# Reading a minibinder's interface with an acyl-CoA thioester hydrolase

The target is an acyl-CoA thioester hydrolase from Gammaproteobacteria, or possibly one domain of it: MSAKYFSEQFNPRFNDTDALGHINNTMVPVWFEGARDPVFRWFSPELDTTDWRLILAKIDVSFIDQMYYGKPMEVRTYIGRIGGSSFDVYQELWQNNKCCASGTAVMVHYNYQQQKSVKIPEEVLIQMNQYLHNLKSD

The starting design is a 90-residue minibinder: MSLPEALRRRLAELRAEIREGKNPIEKFFALQFYLNLLRMEFQYALREARAAGEDVSELIRIHREAMREYRRIRAEVIREAEEAQRRAAQ

The predicted pose of the binder on its target:
């Protein structure tokens, strides 16, 4: 059964392309970063920088296929792994029914005042499980 | 170290990393890493001020100024990446 995902659809801008009409790969991390907000809202509904509750521990991005100007793109945001206090935000960039890039951001639920990691709240876990991407054996 | 000094240090470190970065992807990773650090510096200062019973409104103002500078650096990285892409395509 397919996991739920957050979808952000957009059209690439002309400045995002090279002379051959290819989309600039350097924008992928920017688009992925912007698409994480729905996940962040589970922990900080206002996205308030003065009341932030997450630490970014690691990021990676893989470039899989070429992207082109003139066609819409979609970022799909899933949960890739759930730990006790940490989790992976797994994202794919789609165009023309092809996955053109993917990436993972490792996040830690963190209490800055106590300076320690904190268990993911039960109500958030219920949401996360609906978005869990089954990458491997299944 | 005071919050203004800590934030200036982190922004200077970010600018140095941006100068040394070889490709735009590494630069964007540095941006996200340093955003994490700027948030940590602010939260530490906030905790200490609250424990001391101090007013925190100045710390919030200082943090907002640092975030504006961070956003300017981010915009510079994006423009640089776009210019490099165009030059390579020519």
């Amino acid at each position: 059964m397919s996991a739920k995902y957050f979808s952000e659809q957009f059209n690439p801008r002309f400045n995002d392309t090279d002379a051959l009409g290819h989309i600039n790969n350097t924008m992928v991390p920017v688009w992925f970063e912007g698409a994480r907000d729905p996940v962040f809202r589970w922990f900080s509904p206002e996205l308030d920088t003065t009341d932030w509750r997450l630490i970014l521990a690691k990021i990676d991005v893989s470039f899989i296929d070429q992207m082109y100007y003139g066609k819409p793109m979609e970022v799909r945001t899933y949960i890739g792994r759930i730990g006790g206090s940490s989790f992976d935000v797994y994202q794919e960039l789609w165009q023309n029914n092809k996955c053109c890039a993917s990436g993972t951001a490792v996040m830690v639920h963190y209490n800055y005042q106590q300076q320690k990691s904190v268990k993911i709240p039960e109500e958030v876990l219920i949401q996360m499980n609906q978005y869990l991407h089954n990458l491997k054996s299944d | 170290m005071s919050l203004p000094e800590a934030l200036r240090r982190r922004l200077a470190e970010l600018r140095a990393e941006i100068r040394e970065g070889k490709n735009p992807i590494e630069k964007f990773f540095a941006l996200q890493f340093y955003l994490n650090l700027l948030r940590m510096e602010f939260q530490y200062a906030l905790r200490e001020a609250r424990a001391a019973g101090e007013d925190v409104s100045e710390l919030i103002r200082i943090h907002r100024e640092a975030m504006r500078e961070y956003r300017r650096i981010r915009a510079e990285v994006i423009r640089e990446a776009e210019e490099a892409q165009r030059r390579a395509a020519q």

The site on the target combines a helical surface (Pro29, Val30, Glu33, Arg36), hydrophobic strand residues (Ile55, Leu56, Ile59, Val61, Phe63) and loops carrying Thr26, Thr50, Trp52 and Tyr112. The binder meets it with helices 2 and 3.

All structures and effects on binding here are a prediction model's educated guesses, not measurements. Each candidate mutates the parent, the best design so far, and is compared with it. Residues belong to the binder unless identified as the target's.

## Candidate 1: position 43

If p.Gln43Asp is made, the binder is predicted to bind far worse. In the parent, Gln43 on helix 2 hydrogen-bonds to the backbone of target Thr50 and to target Gln113, and rests against target Tyr112. With aspartate, the binder cannot be placed reliably. A shorter, charged side chain that cannot donate hydrogen bonds probably suits these loops poorly.

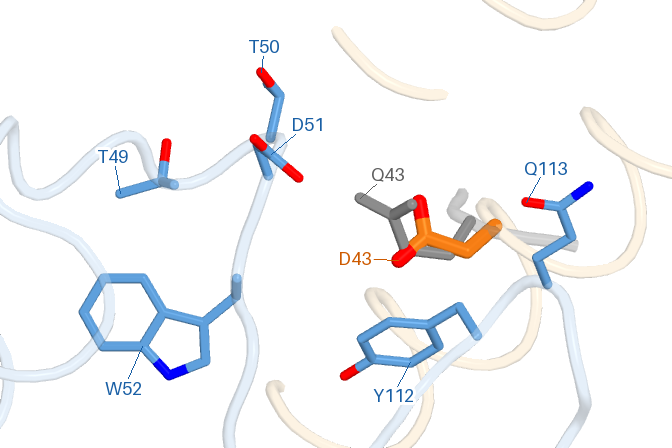
p.Gln43Asp near target Thr50, Tyr112 and Gln113, with the old side chain gray, the new one orange and target residues blue. Only one of the repeated predictions is pictured each time, with dashes for its possible hydrogen bonds; the text counts only contacts that most of the models share.

## Candidate 2: positions 31 and 47

Honestly, the mutant with p.Leu31Tyr and p.Arg47Lys looks like a big step backward in predicted binding. On the parent's helix 2, Arg47 lies against target Gln113, while Leu31 has no consistent target contact. No dependable complex emerges, so contacts cannot tell us which mutation is responsible.

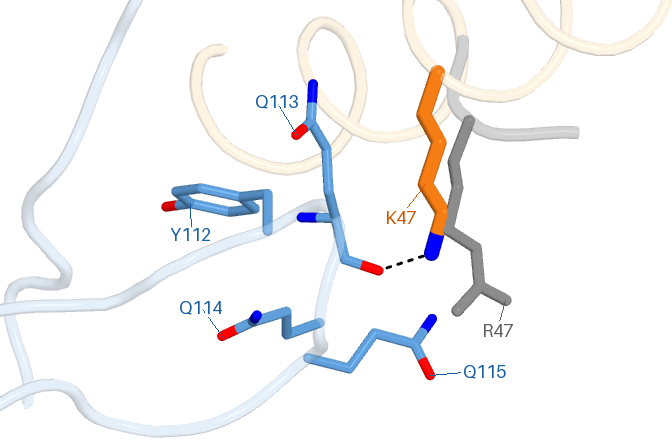
p.Arg47Lys beside target Tyr112, Gln113 and Gln115.

## Candidate 3: position 32

As for p.Gln32Glu, the binder ends up binding better in the model. This helix 2 residue keeps its packing against target Glu33, Leu56 and Ile59, but its hydrogen bond to target Arg36 becomes a salt bridge. Glutamate offers glutamine's reach with a complementary charge, which likely explains the gain.

Elsewhere, the Ala81 backbone gains a hydrogen bond to target Thr26, and Glu82 trades proximity to the similarly charged target Asp16 for contact with target Met27. This candidate becomes the parent.

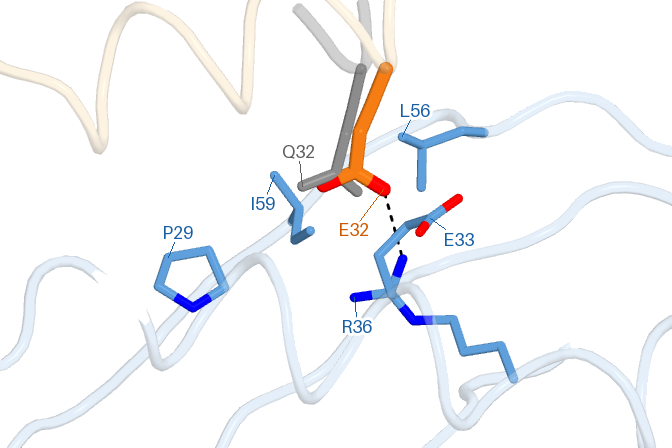
p.Gln32Glu among target Glu33, Arg36, Leu56 and Ile59.

## Candidate 4: positions 28 and 86

Swapping in p.Phe28Val and p.Arg86Leu is expected to leave a weaker binder. Phe28 on helix 2 spans target Pro29, Val30 and Glu33, whereas the smaller valine misses the glutamate. On helix 3, leucine gives up Arg86's contact with target Asn15, and Ala81 loses its new hydrogen bond. Either mutation could be costly, and neither is kept.

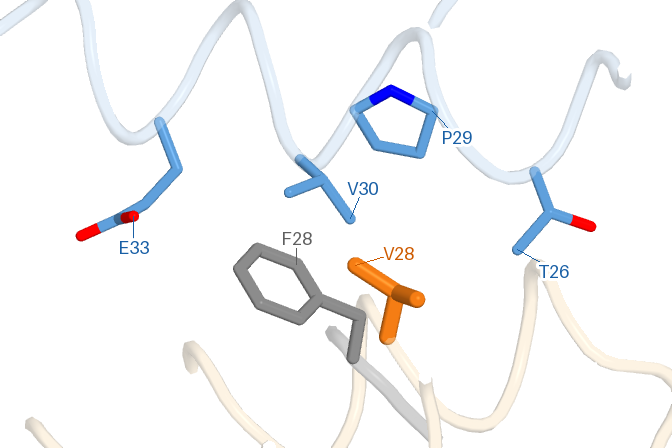
p.Phe28Val against target Pro29, Val30 and Glu33.

## Candidate 5: positions 71 and 78

In the variant with p.Arg71Lys and p.Ile78Val, the binder's predicted hold on the target is stronger. Both sit on helix 3, where position 71 makes no lasting target contact before or after. Ile78 touches target Val30, while Val78 also meets target Met27, as Ala81 now does. Trimming a methyl group may let the helix settle closer, although the mutations are not tested separately. Both carry forward.

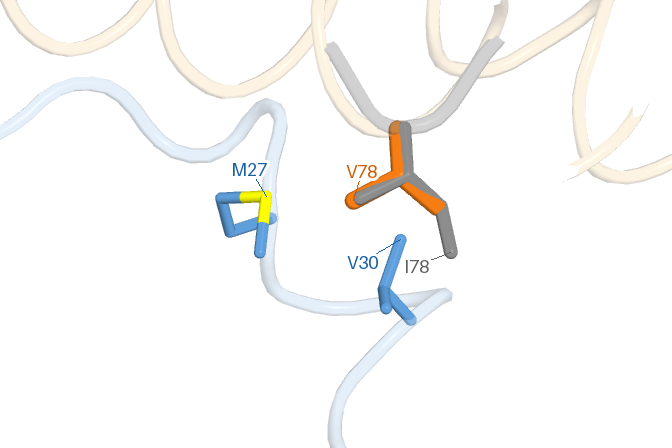
p.Ile78Val next to target Met27 and Val30.

## Candidate 6: positions 25, 39 and 89

If p.Ile25Tyr, p.Arg39Leu and p.Ala89Asn are made, the binder is expected to bind far worse. Ile25 on helix 2 nestles among target Asn25, Thr26, Pro29 and Phe63. Tyrosine loses the asparagine and threonine, suggesting that its ring fits awkwardly.

Further along, Leu39 keeps arginine's contact with target Trp52 and adds target Thr49. In the tail, Ala89 rests on target Asn15 and Tyr69, while Asn89 only grazes the surface. The blame cannot be divided, and the parent stays.

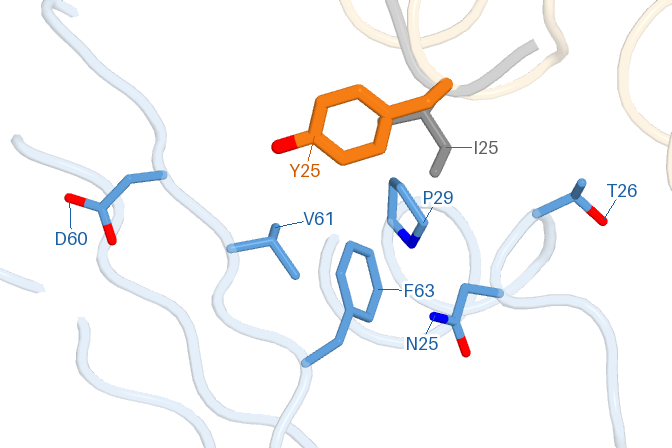
p.Ile25Tyr with target Asn25, Thr26, Pro29 and Phe63.

## Candidate 7: positions 43, 47 and 85

The mutant with p.Gln43Met, p.Arg47Lys and p.Gln85Met honestly looks like an improvement in predicted binding. On helix 3, Met85 retains glutamine's contacts with target Ile23 and Met27 and adds target Trp31, while its backbone hydrogen-bonds to target Asn24 and Thr26. A flexible, nonpolar side chain plausibly suits this greasy patch.

Met43 stays on target Tyr112 but gives up the hydrogen bond to target Thr50. Lys47 keeps target Gln113 and loses target Gln115. No mutation can claim sole credit, and all three enter the parent. Lysine's acceptance here hints that Tyr31 is the trouble in candidate 2.

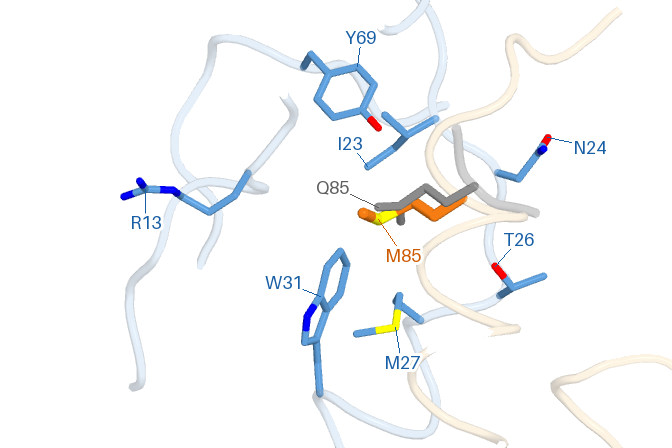
p.Gln85Met among target Ile23, Asn24, Met27 and Trp31.

## Candidate 8: positions 24 and 25

Swapping in p.Pro24Gln and p.Ile25Trp is predicted to leave a much weaker binder. The parent's Pro24 and Ile25 both lean on target Thr26, but the candidate finds no convincing position on the target and is dropped. Tryptophan may be too bulky for Ile25's niche, as tyrosine may be, and removing proline could alter this end of helix 2.

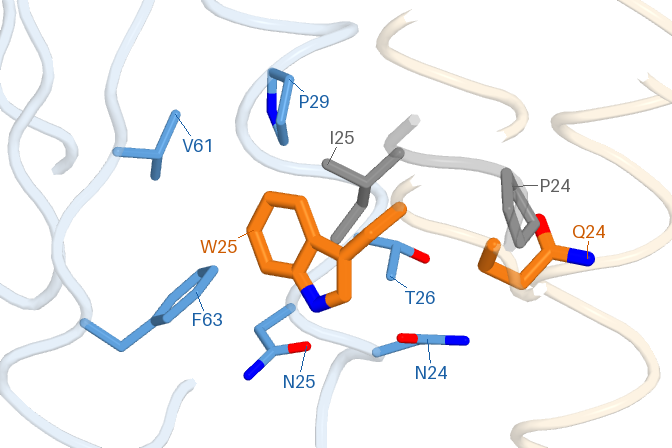
p.Pro24Gln and p.Ile25Trp near target Asn25, Thr26, Pro29 and Phe63.

## Candidate 9: positions 39, 43 and 50

In the variant with p.Arg39Lys, p.Met43His and p.Arg50Met, the modelled hold on the target is far weaker. Along the parent's helix 2, Arg39 lies on target Trp52, Met43 lies on target Tyr112, and Arg50 brushes target Gln113. The new complex is too uncertain to show what replaces those contacts. Poorer packing against the aromatic rings is one possibility, and the parent stands.

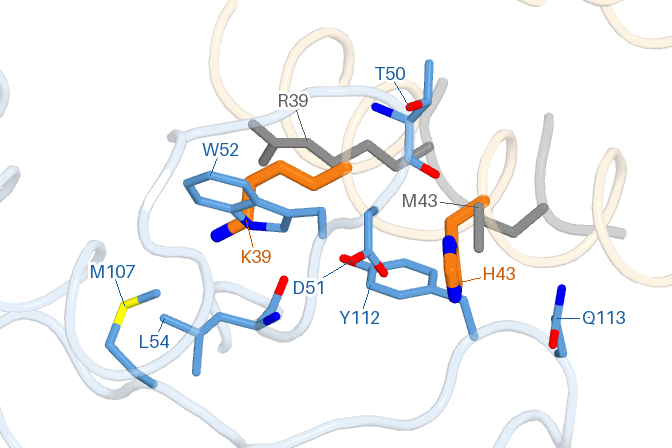
p.Met43His and p.Arg39Lys, overlaid on the parent's pose, near target Thr50, Trp52 and Tyr112.

## Candidate 10: position 32

In the p.Glu32Asp variant, the binder's predicted hold is much weaker. Glu32 forms a salt bridge with target Arg36 and touches target Glu33 and Ile59, whereas aspartate yields no trustworthy binding arrangement. The charge is the same and the side chain is one methylene shorter, so reach seems to matter. Aspartate's lower preference for helices may contribute too. Glu32 stays.

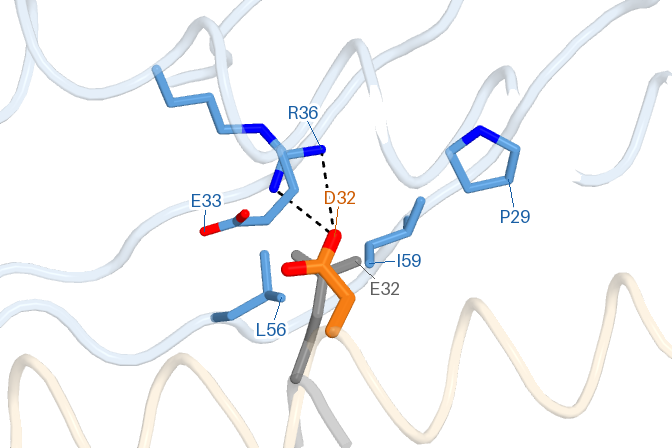
p.Glu32Asp beside target Glu33, Arg36 and Ile59.

## Candidate 11: positions 25, 29 and 67

If p.Ile25Val, p.Phe29Ala and p.Met67Arg are made, computed binding gets worse. Of Ile25's partners, valine retains only target Pro29. Phe29 on helix 2 covers target Pro29, Ile59 and Val61, and alanine holds on to none of them.

On helix 3, Arg67 merely skims target Thr49, where methionine packs, and His63 loses its hydrogen bond to that residue's backbone. Thinner packing in several places is the likely cost, and the mutations are discarded.

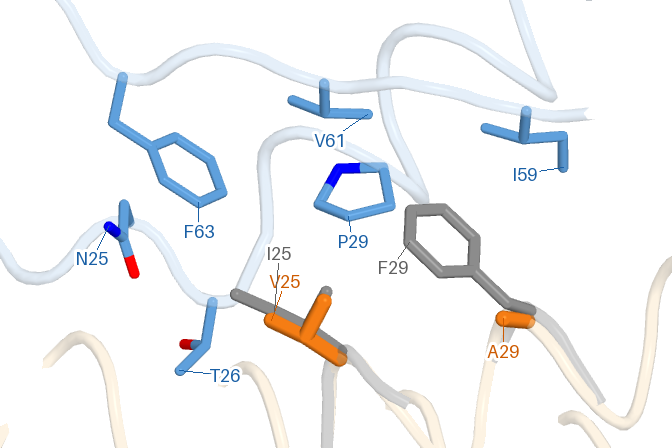
p.Ile25Val and p.Phe29Ala facing target Pro29, Ile59, Val61 and Phe63.

## Candidate 12: positions 36 and 43

Honestly, the mutant with p.Asn36Gln and p.Met43Gln looks like a step backward in the model. Like Asn36, Gln36 on helix 2 lies against target Ile55 and Leu56 and hydrogen-bonds to the latter's backbone. Gln43 keeps target Tyr112 and even recovers the hydrogen bond to target Thr50. The contacts do not explain the decline, and the parent is retained.

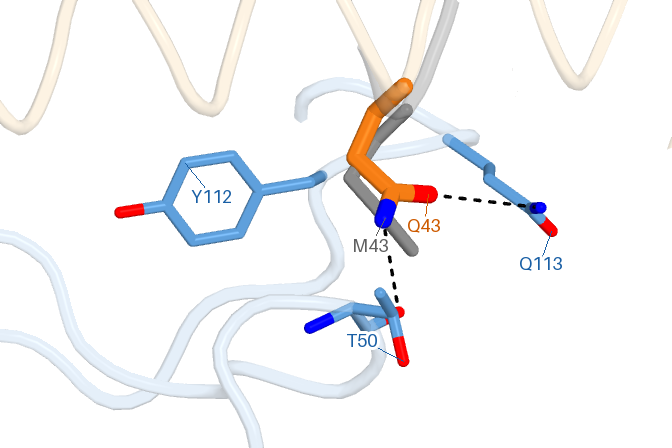
p.Met43Gln with target Thr50, Tyr112 and Gln113.

## Candidate 13: positions 25, 29 and 50

As for p.Ile25Leu, p.Phe29Leu and p.Arg50Asn, the binder ends up with far worse predicted binding. In the parent, Ile25 and Phe29 link target Pro29 to the hydrophobic strand residues, while Arg50 is peripheral. The candidate has no well-defined placement and is set aside. Leucine is hydrophobic too, so shape may matter at 25 and 29, though Asn50 could also unsettle the helix.

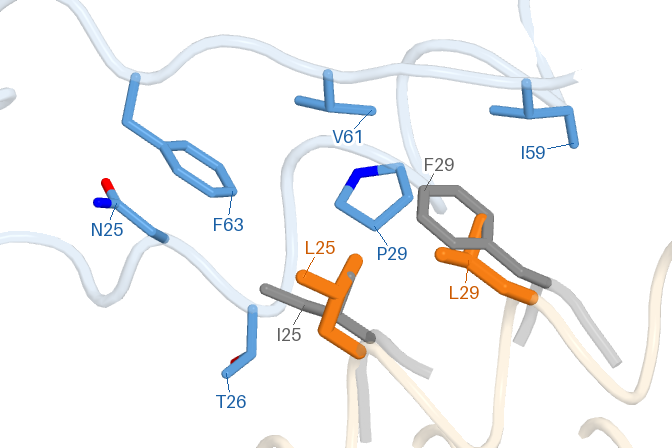
p.Ile25Leu and p.Phe29Leu near target Pro29, Ile59, Val61 and Phe63.

## Candidate 14: positions 24, 81 and 82

Swapping in p.Pro24Val, p.Ala81Leu and p.Glu82Arg is expected to leave a far weaker binder. Val24 hardly reaches proline's partner, target Thr26. Leu81 keeps alanine's contacts with that threonine but loses target Met27. Arg82 stays on target Met27 and gains a salt bridge with target Asp16, yet approaches the positive target Arg13.

Ile25, Ala84 and Met85 also shed contacts. Disturbed packing and repulsion may together outweigh the new salt bridge. Nothing carries forward.

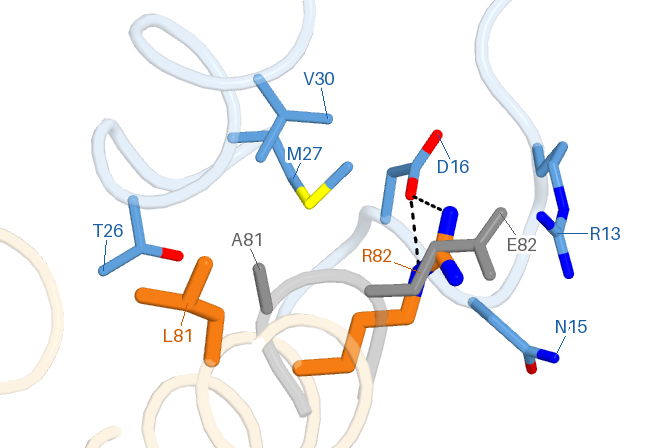
p.Glu82Arg and p.Ala81Leu near target Arg13, Asp16, Thr26 and Met27.

## Candidate 15: position 32

In the p.Glu32Lys variant, the computed hold on the target is far weaker. The mutation puts a positive charge where Glu32 pairs with target Arg36, and the model cannot settle on a bound position. Repulsion is the natural inference, consistent with glutamate outperforming neutral glutamine. The parent keeps Glu32.

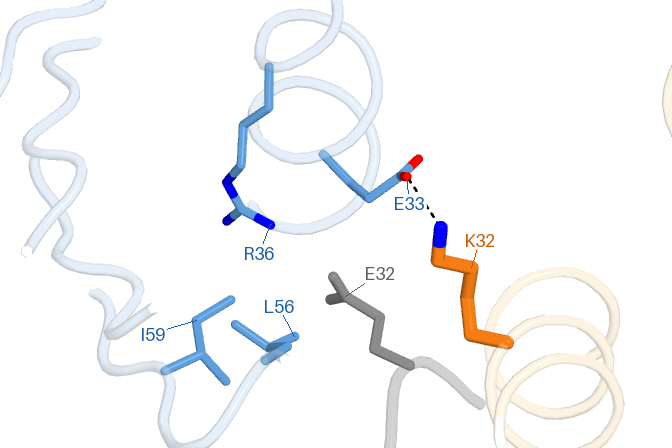
p.Glu32Lys beside target Glu33, Arg36, Leu56 and Ile59.

## Candidate 16: positions 43, 78 and 85

If p.Met43Gln, p.Val78Ile and p.Met85Gln are made, the binder is predicted to bind far worse. All three restore starting residues. Gln43 regains its hydrogen bond to target Thr50, but Ile78 loses target Met27. Gln85 contacts only target Asn24, abandoning target Ile23, Thr26, Met27 and Trp31.

Ala81 and Ala84 also stop packing against target Thr26. This suggests a loosened helix 3, without isolating any one mutation, and the parent remains.

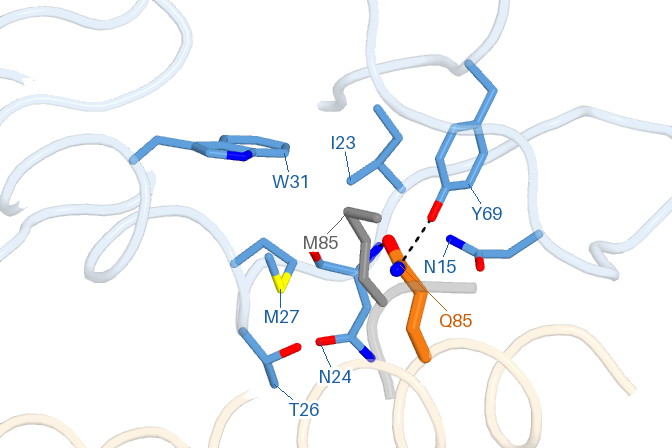
p.Met85Gln among target Ile23, Asn24, Met27 and Trp31.

## The resulting design

Candidate 7 is the overall best, with far better predicted binding than the start. It carries p.Gln32Glu, p.Gln43Met, p.Arg47Lys, p.Arg71Lys, p.Ile78Val and p.Gln85Met, and its interface is modelled with confidence.

Its sequence is: MSLPEALRRRLAELRAEIREGKNPIEKFFALEFYLNLLRMEFMYALKEARAAGEDVSELIRIHREAMREYKRIRAEVVREAEEAMRRAAQ

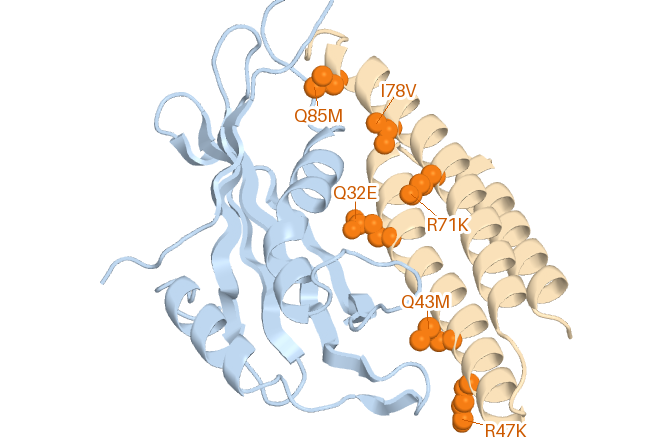
The whole final complex, with the target pale blue, the binder pale orange and side chains that differ from the start as orange spheres.

## What this target wants from a binder

The predictions most clearly favor glutamate at binder position 32, with both the charge and the length to pair with target Arg36. Single mutations show glutamine doing worse, and aspartate and lysine far worse.

Around it, they favor a closely fitted hydrophobic face on helix 2: Pro24, Ile25, Phe28 and Phe29 over target Thr26, Pro29, Val30 and the strand residues, with Phe33 along target Leu56 to Ile59. Asn36 supplies a hydrogen bond to the target's backbone, and the long side chains of Arg39 and Met43 lie on target Trp52 and Tyr112.

On helix 3, they favor compact Val78 and Ala81 against target Met27, and flexible, nonpolar Met85 reaching target Ile23 and Trp31. Arg74 pairs with target Glu33, though no candidate tests it.

The predictions argue against aspartate at 43. More tentatively, since these mutations come in groups, they disfavor reshaping Ile25, shrinking Phe28 or Phe29, replacing Pro24, adding bulk at 81 and putting a positive charge at 82. An extra hydrogen bond or salt bridge does not guarantee better predicted binding, especially when packing is lost along the way.